# Nanobody variants against a stress-response A/B barrel protein

Target, a stress-response A/B barrel domain-containing protein from Tremellomycetes: MGKIVHIVLWKLKGPIANHEVAKEAISALYKVPGAEVMKLGPPLLDGRAKGFNWGLYSIFSSAEALQKYAVSEAHVKVVENNVKPNVEDLIAYDFELDE

Starting nanobody: QVQLVESGGGLVQPGGSLRLSCAASGFSFSDYAMTWVRQAPGKGPEWIAVIHINGKTLRTDSTKGRFTISRDNAKNTLYLQMTSLKPEDTALYYCAKYDQDFVWFDYRGPGTQVTVSS

Predicted structure:
């Protein structure tokens, strides 16, 4: 089984004044173990981002590793406490890396 | 008003088999991926298996192929067939439905206890 690219794009809640606090809260994802790579960042070009204004790029060693990460206590807590309160919408997009 | 109710647990001898059931209501069962998770006393949750909307399954290597997840969409029921049970399988087993943001569980059931006595 190949590595998994795990991408999440978010629309952050509330006025722009709230967004830096939201990004800081979401950065707690960096403390959750399991990913080989994890990066958070803004869209380079806002006009094409369809209102999504914060993004996650991550890589997992396998689909099983991604599932173990997703159900882990650390991940569940960060999503409930730090992510969900700060986002109004998301797109999740996962795909397997080939050769 | 989402409800998940697990059943089929109990006390079983090593080497035995059990089939766990998870009866679902309050949502469109066939539209969601479903998963089994177990939790032994004093330990964190351990993912067991997932079954996706299209019927594709993935299971943890730690059970070494002894557990099989399945679903019956007509009965709104998720199953876990467990074989060759070992004392290390003793845990509370619960099902959960996926959330739209990852495998984040927006609801889990109260669980059914499986105890494998040596």
């Amino acid at each position: 089984m190949g590595k998994i690219v795990h991408i999440v794009l978010w629309k952050l809640k509330g006025p722009i004044a709230n967004h830096e606090v939201a990004k800081e809260a979401i950065s707690a994802l960096y403390k959750v173990p399991g990913a080989e790579v994890m990066k958070l960042g803004p869209p380079l070009l806002d006009g094409r981002a369809k209102g999504f204004n914060w993004g996650l790029y991550s890589i997992f060693s396998s689909a099983e590793a991604l599932q173990k990460y997703a159900v882990s206590e650390a991940h569940v807590k960060v999503v409930e406490n730090n992510v969900k309160p700060n986002v109004e919408d998301l797109i999740a997009y996962d795909f397997e890396l080939d050769e | 008003q989402v409800q998940l109710v697990e059943s089929g647990g109990g006390l079983v001898q090593p080497g035995g088999s059990l089939r766990l059931s998870c009866a679902a209501s309050g949502f469109s069962f066939s539209d969601y991926a479903m998963t089994w998770v177990r939790q032994a006393p004093g330990k964190g949750p351990e993912w067991i298996a997932v079954i996706h909307i299209n019927g594709k399954t993935l299971r943890t290597d730690s059970t070494k192929g002894r557990f099989t997840i399945s679903r019956d969409n007509a009965k709104n029921t998720l199953y876990l067939q467990m074989t060759s049970l070992k004392p290390e399988d003793t845990a509370l087993y619960y099902c959960a439905k996926y959330d739209q943001d990852f495998v984040w569980f927006d609801y889990r059931g109260p669980g059914t206890q499986v105890t494998v006595s040596s």

The site was mostly helical, spanning target residues Ala63 to Lys84, with nearby strand and loop residues. In the starting model, the nanobody's framework Trp47 lay against the target's Glu64, Gln67 and Val71, while its Thr60 and the backbone of Asp61 hydrogen-bonded to Glu64. CDR3 reached across to the target's Leu90.

Numbering is sequential along each chain and follows no antibody scheme. However plausible they seem, all structures and binding effects here were computed, not measured.

## L58F and F102V

The variant with L58F and F102V underperformed the starting sequence in silico. In CDR2, Leu58 had rested against the target's Ala63, while Phe102 in CDR3 had no steady partner. The variant could not be placed reliably on the target, leaving the cause open.

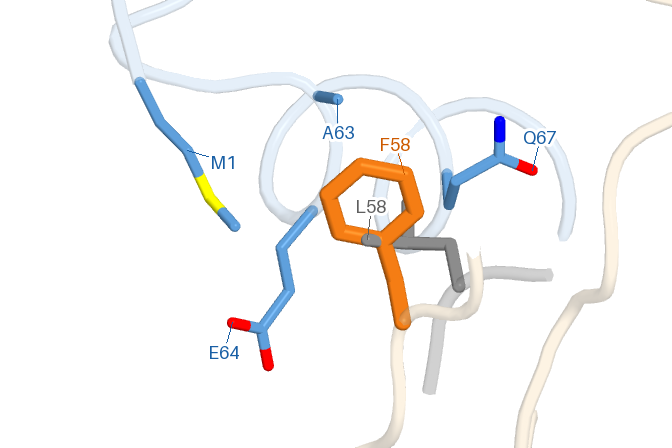
L58F, with the old side chain in gray, the new one in orange, and target residues including Ala63, Glu64 and Gln67 in blue. In every panel, a dashed line is a polar contact in that particular model; the text goes by what most predictions agree on, which may be fewer bonds.

## F102K and W104Y

Pairing the CDR3 swaps F102K and W104Y weakened predicted binding. Trp104 had covered the target's Val79 and Lys84, and tyrosine offers less surface. With an uncertain model and a simultaneous new charge at 102, neither swap could be singled out.

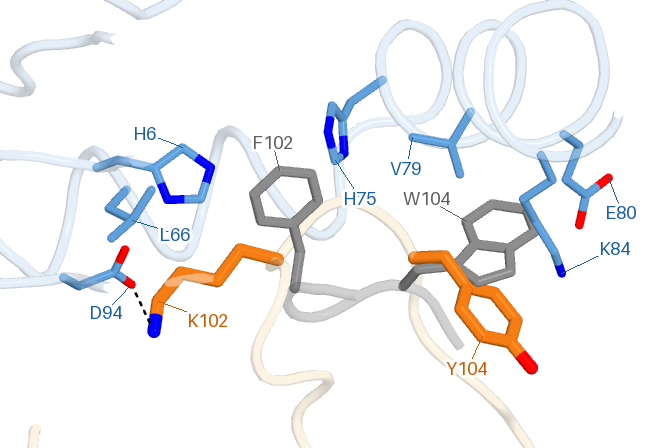
F102K and W104Y near target residues His75, Val79 and Lys84.

## Y98L

With Y98L in CDR3, the nanobody was predicted to bind more weakly. Tyr98 had hydrogen-bonded to the target's Gln67, which a leucine side chain cannot do. That loss may explain the result, although no dependable structure emerged.

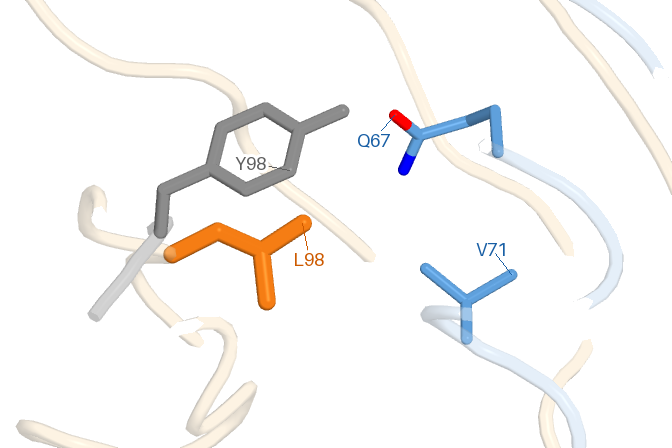
Y98L beside target residues Gln67 and Val71.

## L58R

The L58R swap underperformed in silico. A long, charged side chain may suit the target's small, nonpolar Ala63 less well than leucine did, but the arginine's placement remained uncertain.

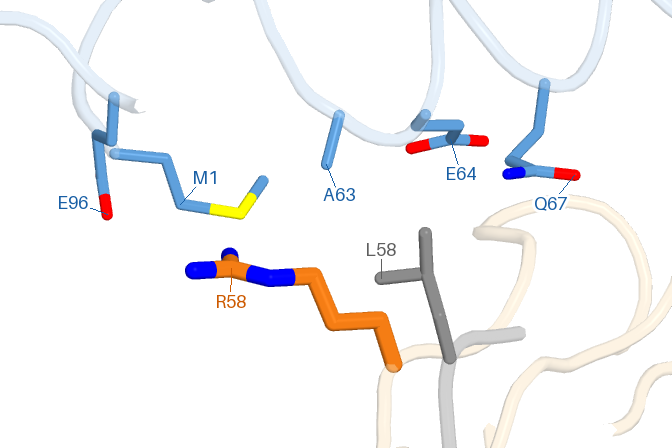
L58R with target residues Ala63, Glu64 and Gln67.

## D101W and V103F

Weaker binding was predicted for D101W combined with V103F. In CDR3, Asp101 had touched the target's Leu90, and Val103 had no consistent contact. Both swaps added aromatic bulk, but the model was too uncertain to show where it went.

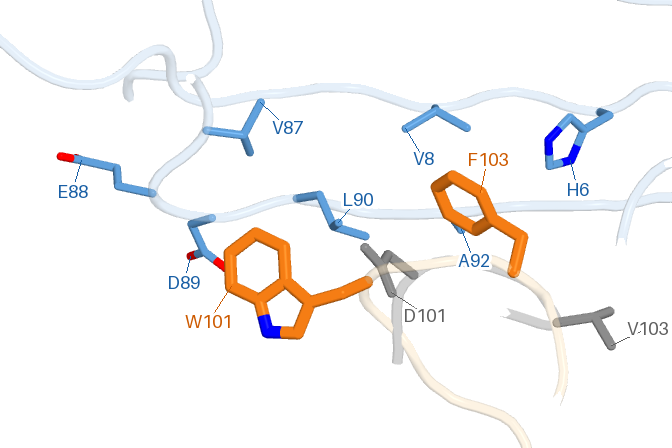
D101W and V103F near target residues His6, Val87 and Leu90.

## F102L

On its own, F102L underperformed in silico. Leucine kept this CDR3 position hydrophobic but removed its ring. The contacts offered no explanation, since Phe102 had no stable partner and the variant had no reliable placement.

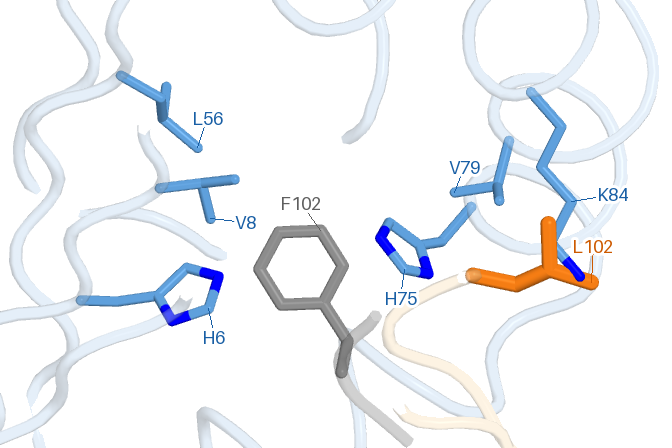
F102L overlaid on the parent's pose, with target residues His6, His75 and Val79.

## Y98L and D99E

The Y98L and D99E variant was predicted to bind more weakly, so the starting nanobody remained the parent sequence. It lacked the hydroxyl that had bonded to the target's Gln67, and lengthened a CDR3 acid with no regular partner. As with Y98L alone, the complex was poorly defined.

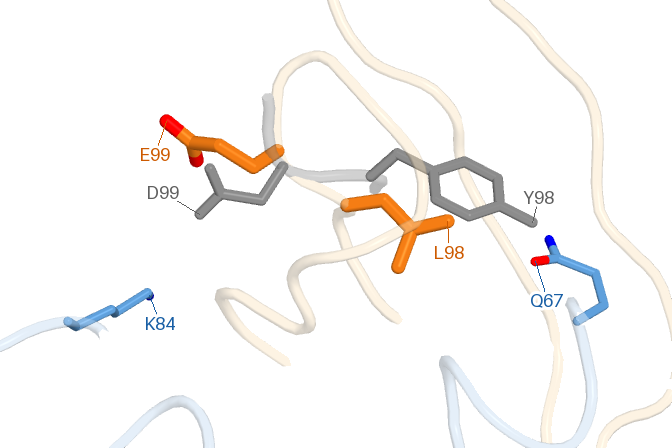
Y98L and D99E with target residues Gln67 and Lys84.

## F105T

F105T outperformed the start by a wide margin in silico and became the parent sequence. Phe105 in CDR3 had leaned on the target's Val71, whereas the smaller, polar threonine hydrogen-bonded to Glu80.

The nanobody also shifted. Its framework Pro45 met the target's Val71, its Val103 settled against Val76 and Val79, and its Trp104 left Val79 and Lys84. The gain may have owed as much to this reseating as to the new bond.

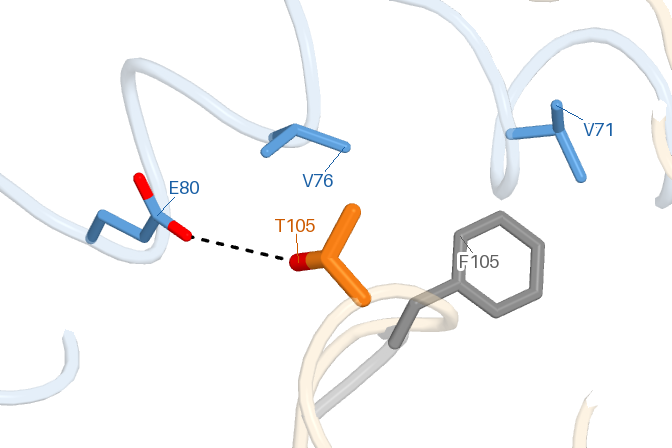
F105T among target residues Val71, Val76 and Glu80.

## L58D

Predicted binding was far weaker with L58D. Leucine's contact with the target's Ala63 all but vanished. Aspartate is shorter and charged, probably a poor match for a nonpolar spot beside the target's acidic Glu64.

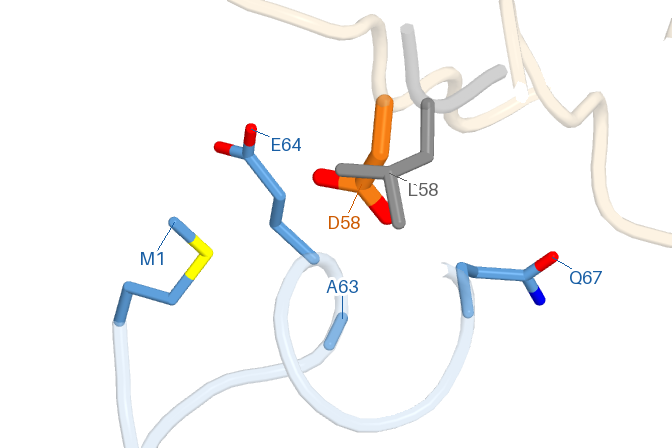
L58D beside target residues Ala63, Glu64 and Gln67.

## V50I and D106K

The variant carrying V50I and D106K was predicted to bind far more tightly, and both swaps were kept. In CDR2, Val50 had only grazed the target's Gln67, and the larger isoleucine fitted against it. In CDR3, Asp106 had formed a salt bridge with the target's Lys84 but also sat near the like-charged Glu80. Lys106 held no steady contact.

Elsewhere, the nanobody's Tyr98 gained packing against the target's Ala70 and Val71, and its Phe102 against His75. Closer packing and relief of repulsion could both have helped, but the swaps were not tested separately.

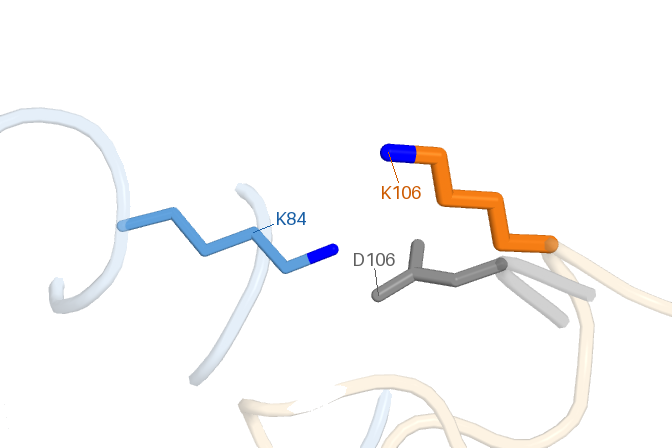
D106K with the target's Lys84.

## R59E and W104R

Together, R59E and W104R heavily underperformed the parent sequence in silico. Arg59 in CDR2 had only brushed the target's Glu64, while Trp104 by now lay against Val71 and hydrogen-bonded to its backbone. Losing the indole or placing an acid near Glu64 might have been costly, though the variant gave no trustworthy structure.

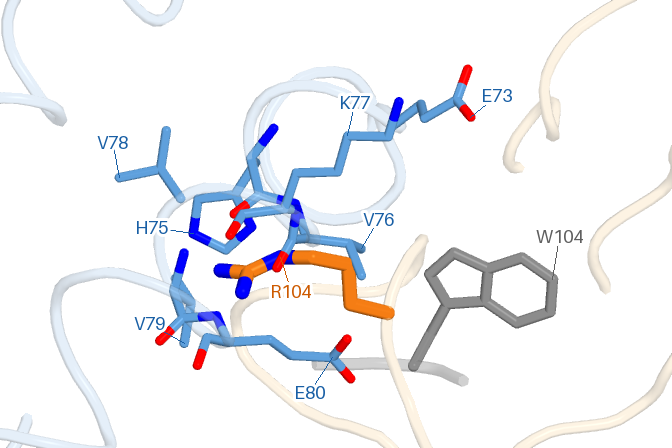
W104R overlaid on the parent's pose, with target residues including Glu73, Val76 and Glu80.

## D101W

D101W alone outperformed the parent sequence in silico and was carried forward. Asp101 had contacted the target's Lys84 and Leu90. Tryptophan kept both and added Val83 and Val87, while the nanobody's Gln100 also reached Leu90. The broad ring probably suited this largely hydrophobic patch. The earlier variant containing D101W had both V103F and a different parent, and either could account for the contrast.

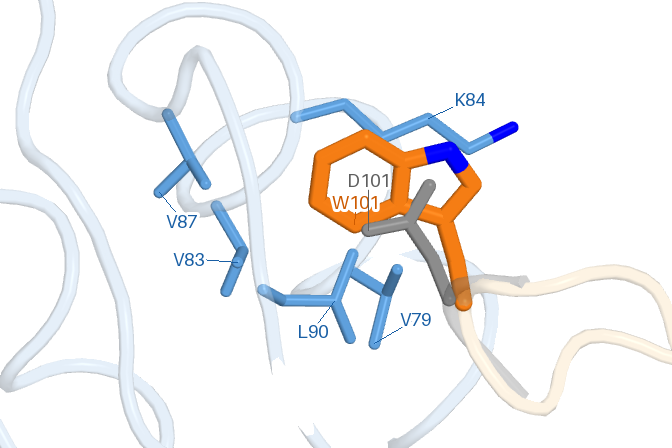
D101W among target residues Val83, Lys84, Val87 and Leu90.

## F102Y and T105R

Combining F102Y with T105R led to weaker predicted binding. Phe102 had been nestled among the target's His6, Leu66, Ala70 and His75, and tyrosine lost His75 while hydrogen-bonding to Gln67. Thr105 by then scarcely reached the target's Val76 and Glu80, whereas arginine lay against Val76 and formed a salt bridge with Glu73. The new polar bonds may not have repaid the cost of shedding water.

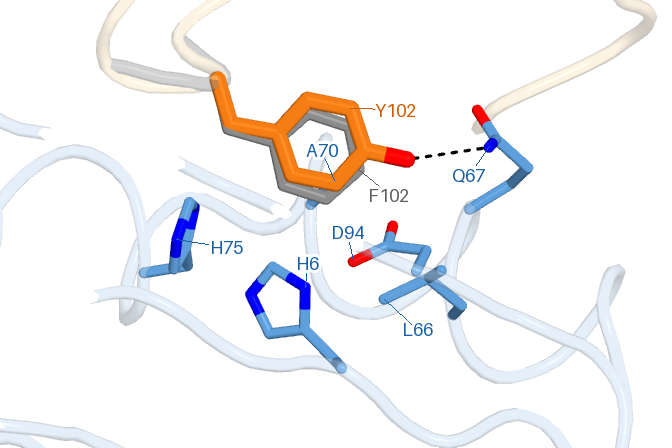
F102Y with target residues His6, Leu66, Gln67, Ala70 and His75.

## I50Q

I50Q left predicted binding essentially unchanged, and the parent sequence kept isoleucine. Packing against the target's Gln67 gave way to a hydrogen bond with the same residue, apparently an even trade.

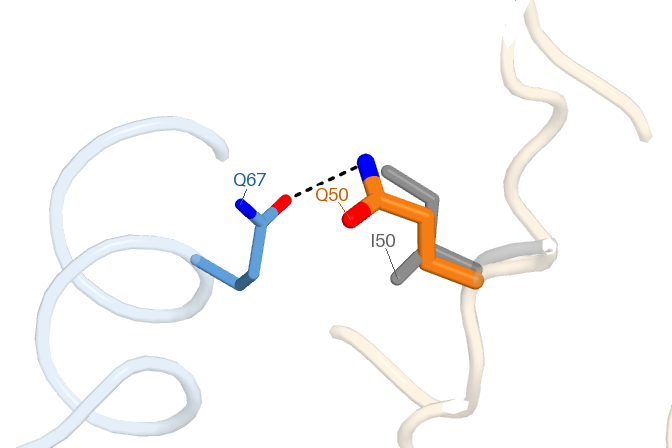
I50Q beside the target's Gln67.

## F102V and V103Y

Far weaker binding was predicted for F102V with V103Y. Of the phenylalanine's target partners, Val102 retained only Ala70. Tyr103 touched and hydrogen-bonded to the target's Glu80 instead of covering Val76 and Val79. The nanobody's Tyr98 also lost Ala70, and its Asp99 lost a salt bridge to Lys84. Reduced hydrophobic packing was a likely cause, though each swap's share was unknown.

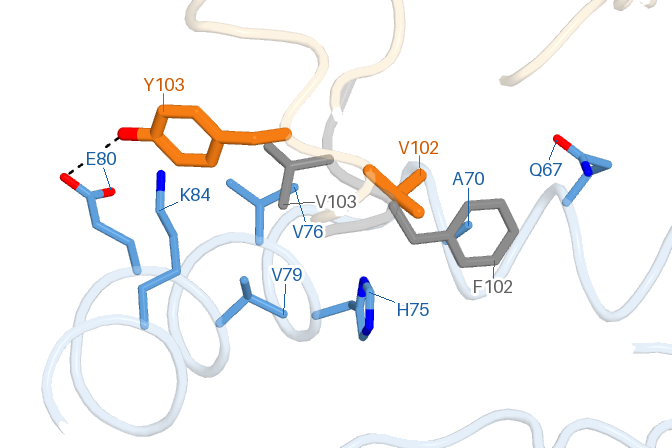
F102V and V103Y with target residues Ala70, Val76, Val79 and Glu80.

## W101Y and F102S

The W101Y and F102S variant underperformed the parent sequence in silico. Tyr101 kept the tryptophan's partners and added the target's Val79. Ser102, however, only skimmed the target's Ala70 and His75, and the nanobody's Val103 lost Val76. These contacts hinted at the missing ring at 102, without isolating it.

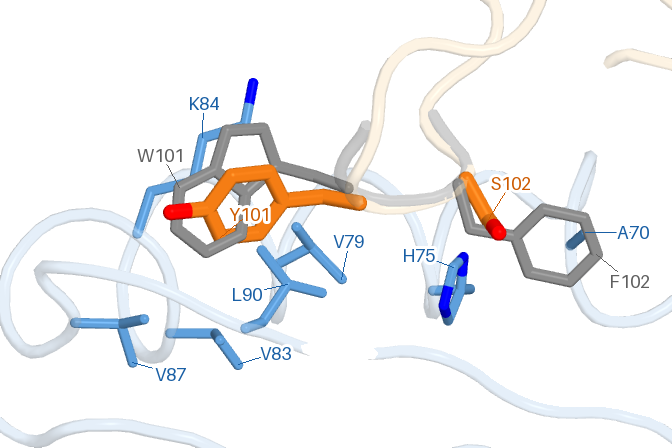
W101Y and F102S with target residues Ala70, His75, Val83 and Leu90.

## V50I, D101W, F105T and D106K together

The best design carried these four swaps and was predicted to bind far more tightly than the start, with a confidently modelled interface.

Final nanobody: QVQLVESGGGLVQPGGSLRLSCAASGFSFSDYAMTWVRQAPGKGPEWIAIIHINGKTLRTDSTKGRFTISRDNAKNTLYLQMTSLKPEDTALYYCAKYDQWFVWTKYRGPGTQVTVSS

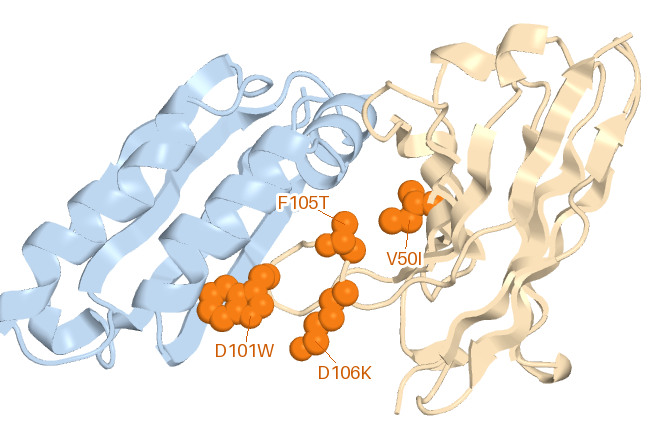
The final complex, with the target in pale blue, the nanobody in pale orange and the swapped side chains as orange spheres.

The predictions favored a hydrophobic stretch of CDR3: a large aromatic at 101 over the target's Val83, Lys84, Val87 and Leu90, phenylalanine at 102 among His6, Leu66, Ala70 and His75, and valine at 103 against Val76 and Val79. Small, polar threonine was preferred at 105. Around the target's Gln67 and Val71, the best models retained the nanobody's aromatic Trp47, Tyr98 and Trp104, with either isoleucine or glutamine at 50. They also paired its Asp99 with the target's Lys84 and carried lysine at 106.

The predictions argued against charge at 58, leucine at 98 and replacing Phe102. They did not reward variants that gained polar bonds while giving up packing at 102 and 103.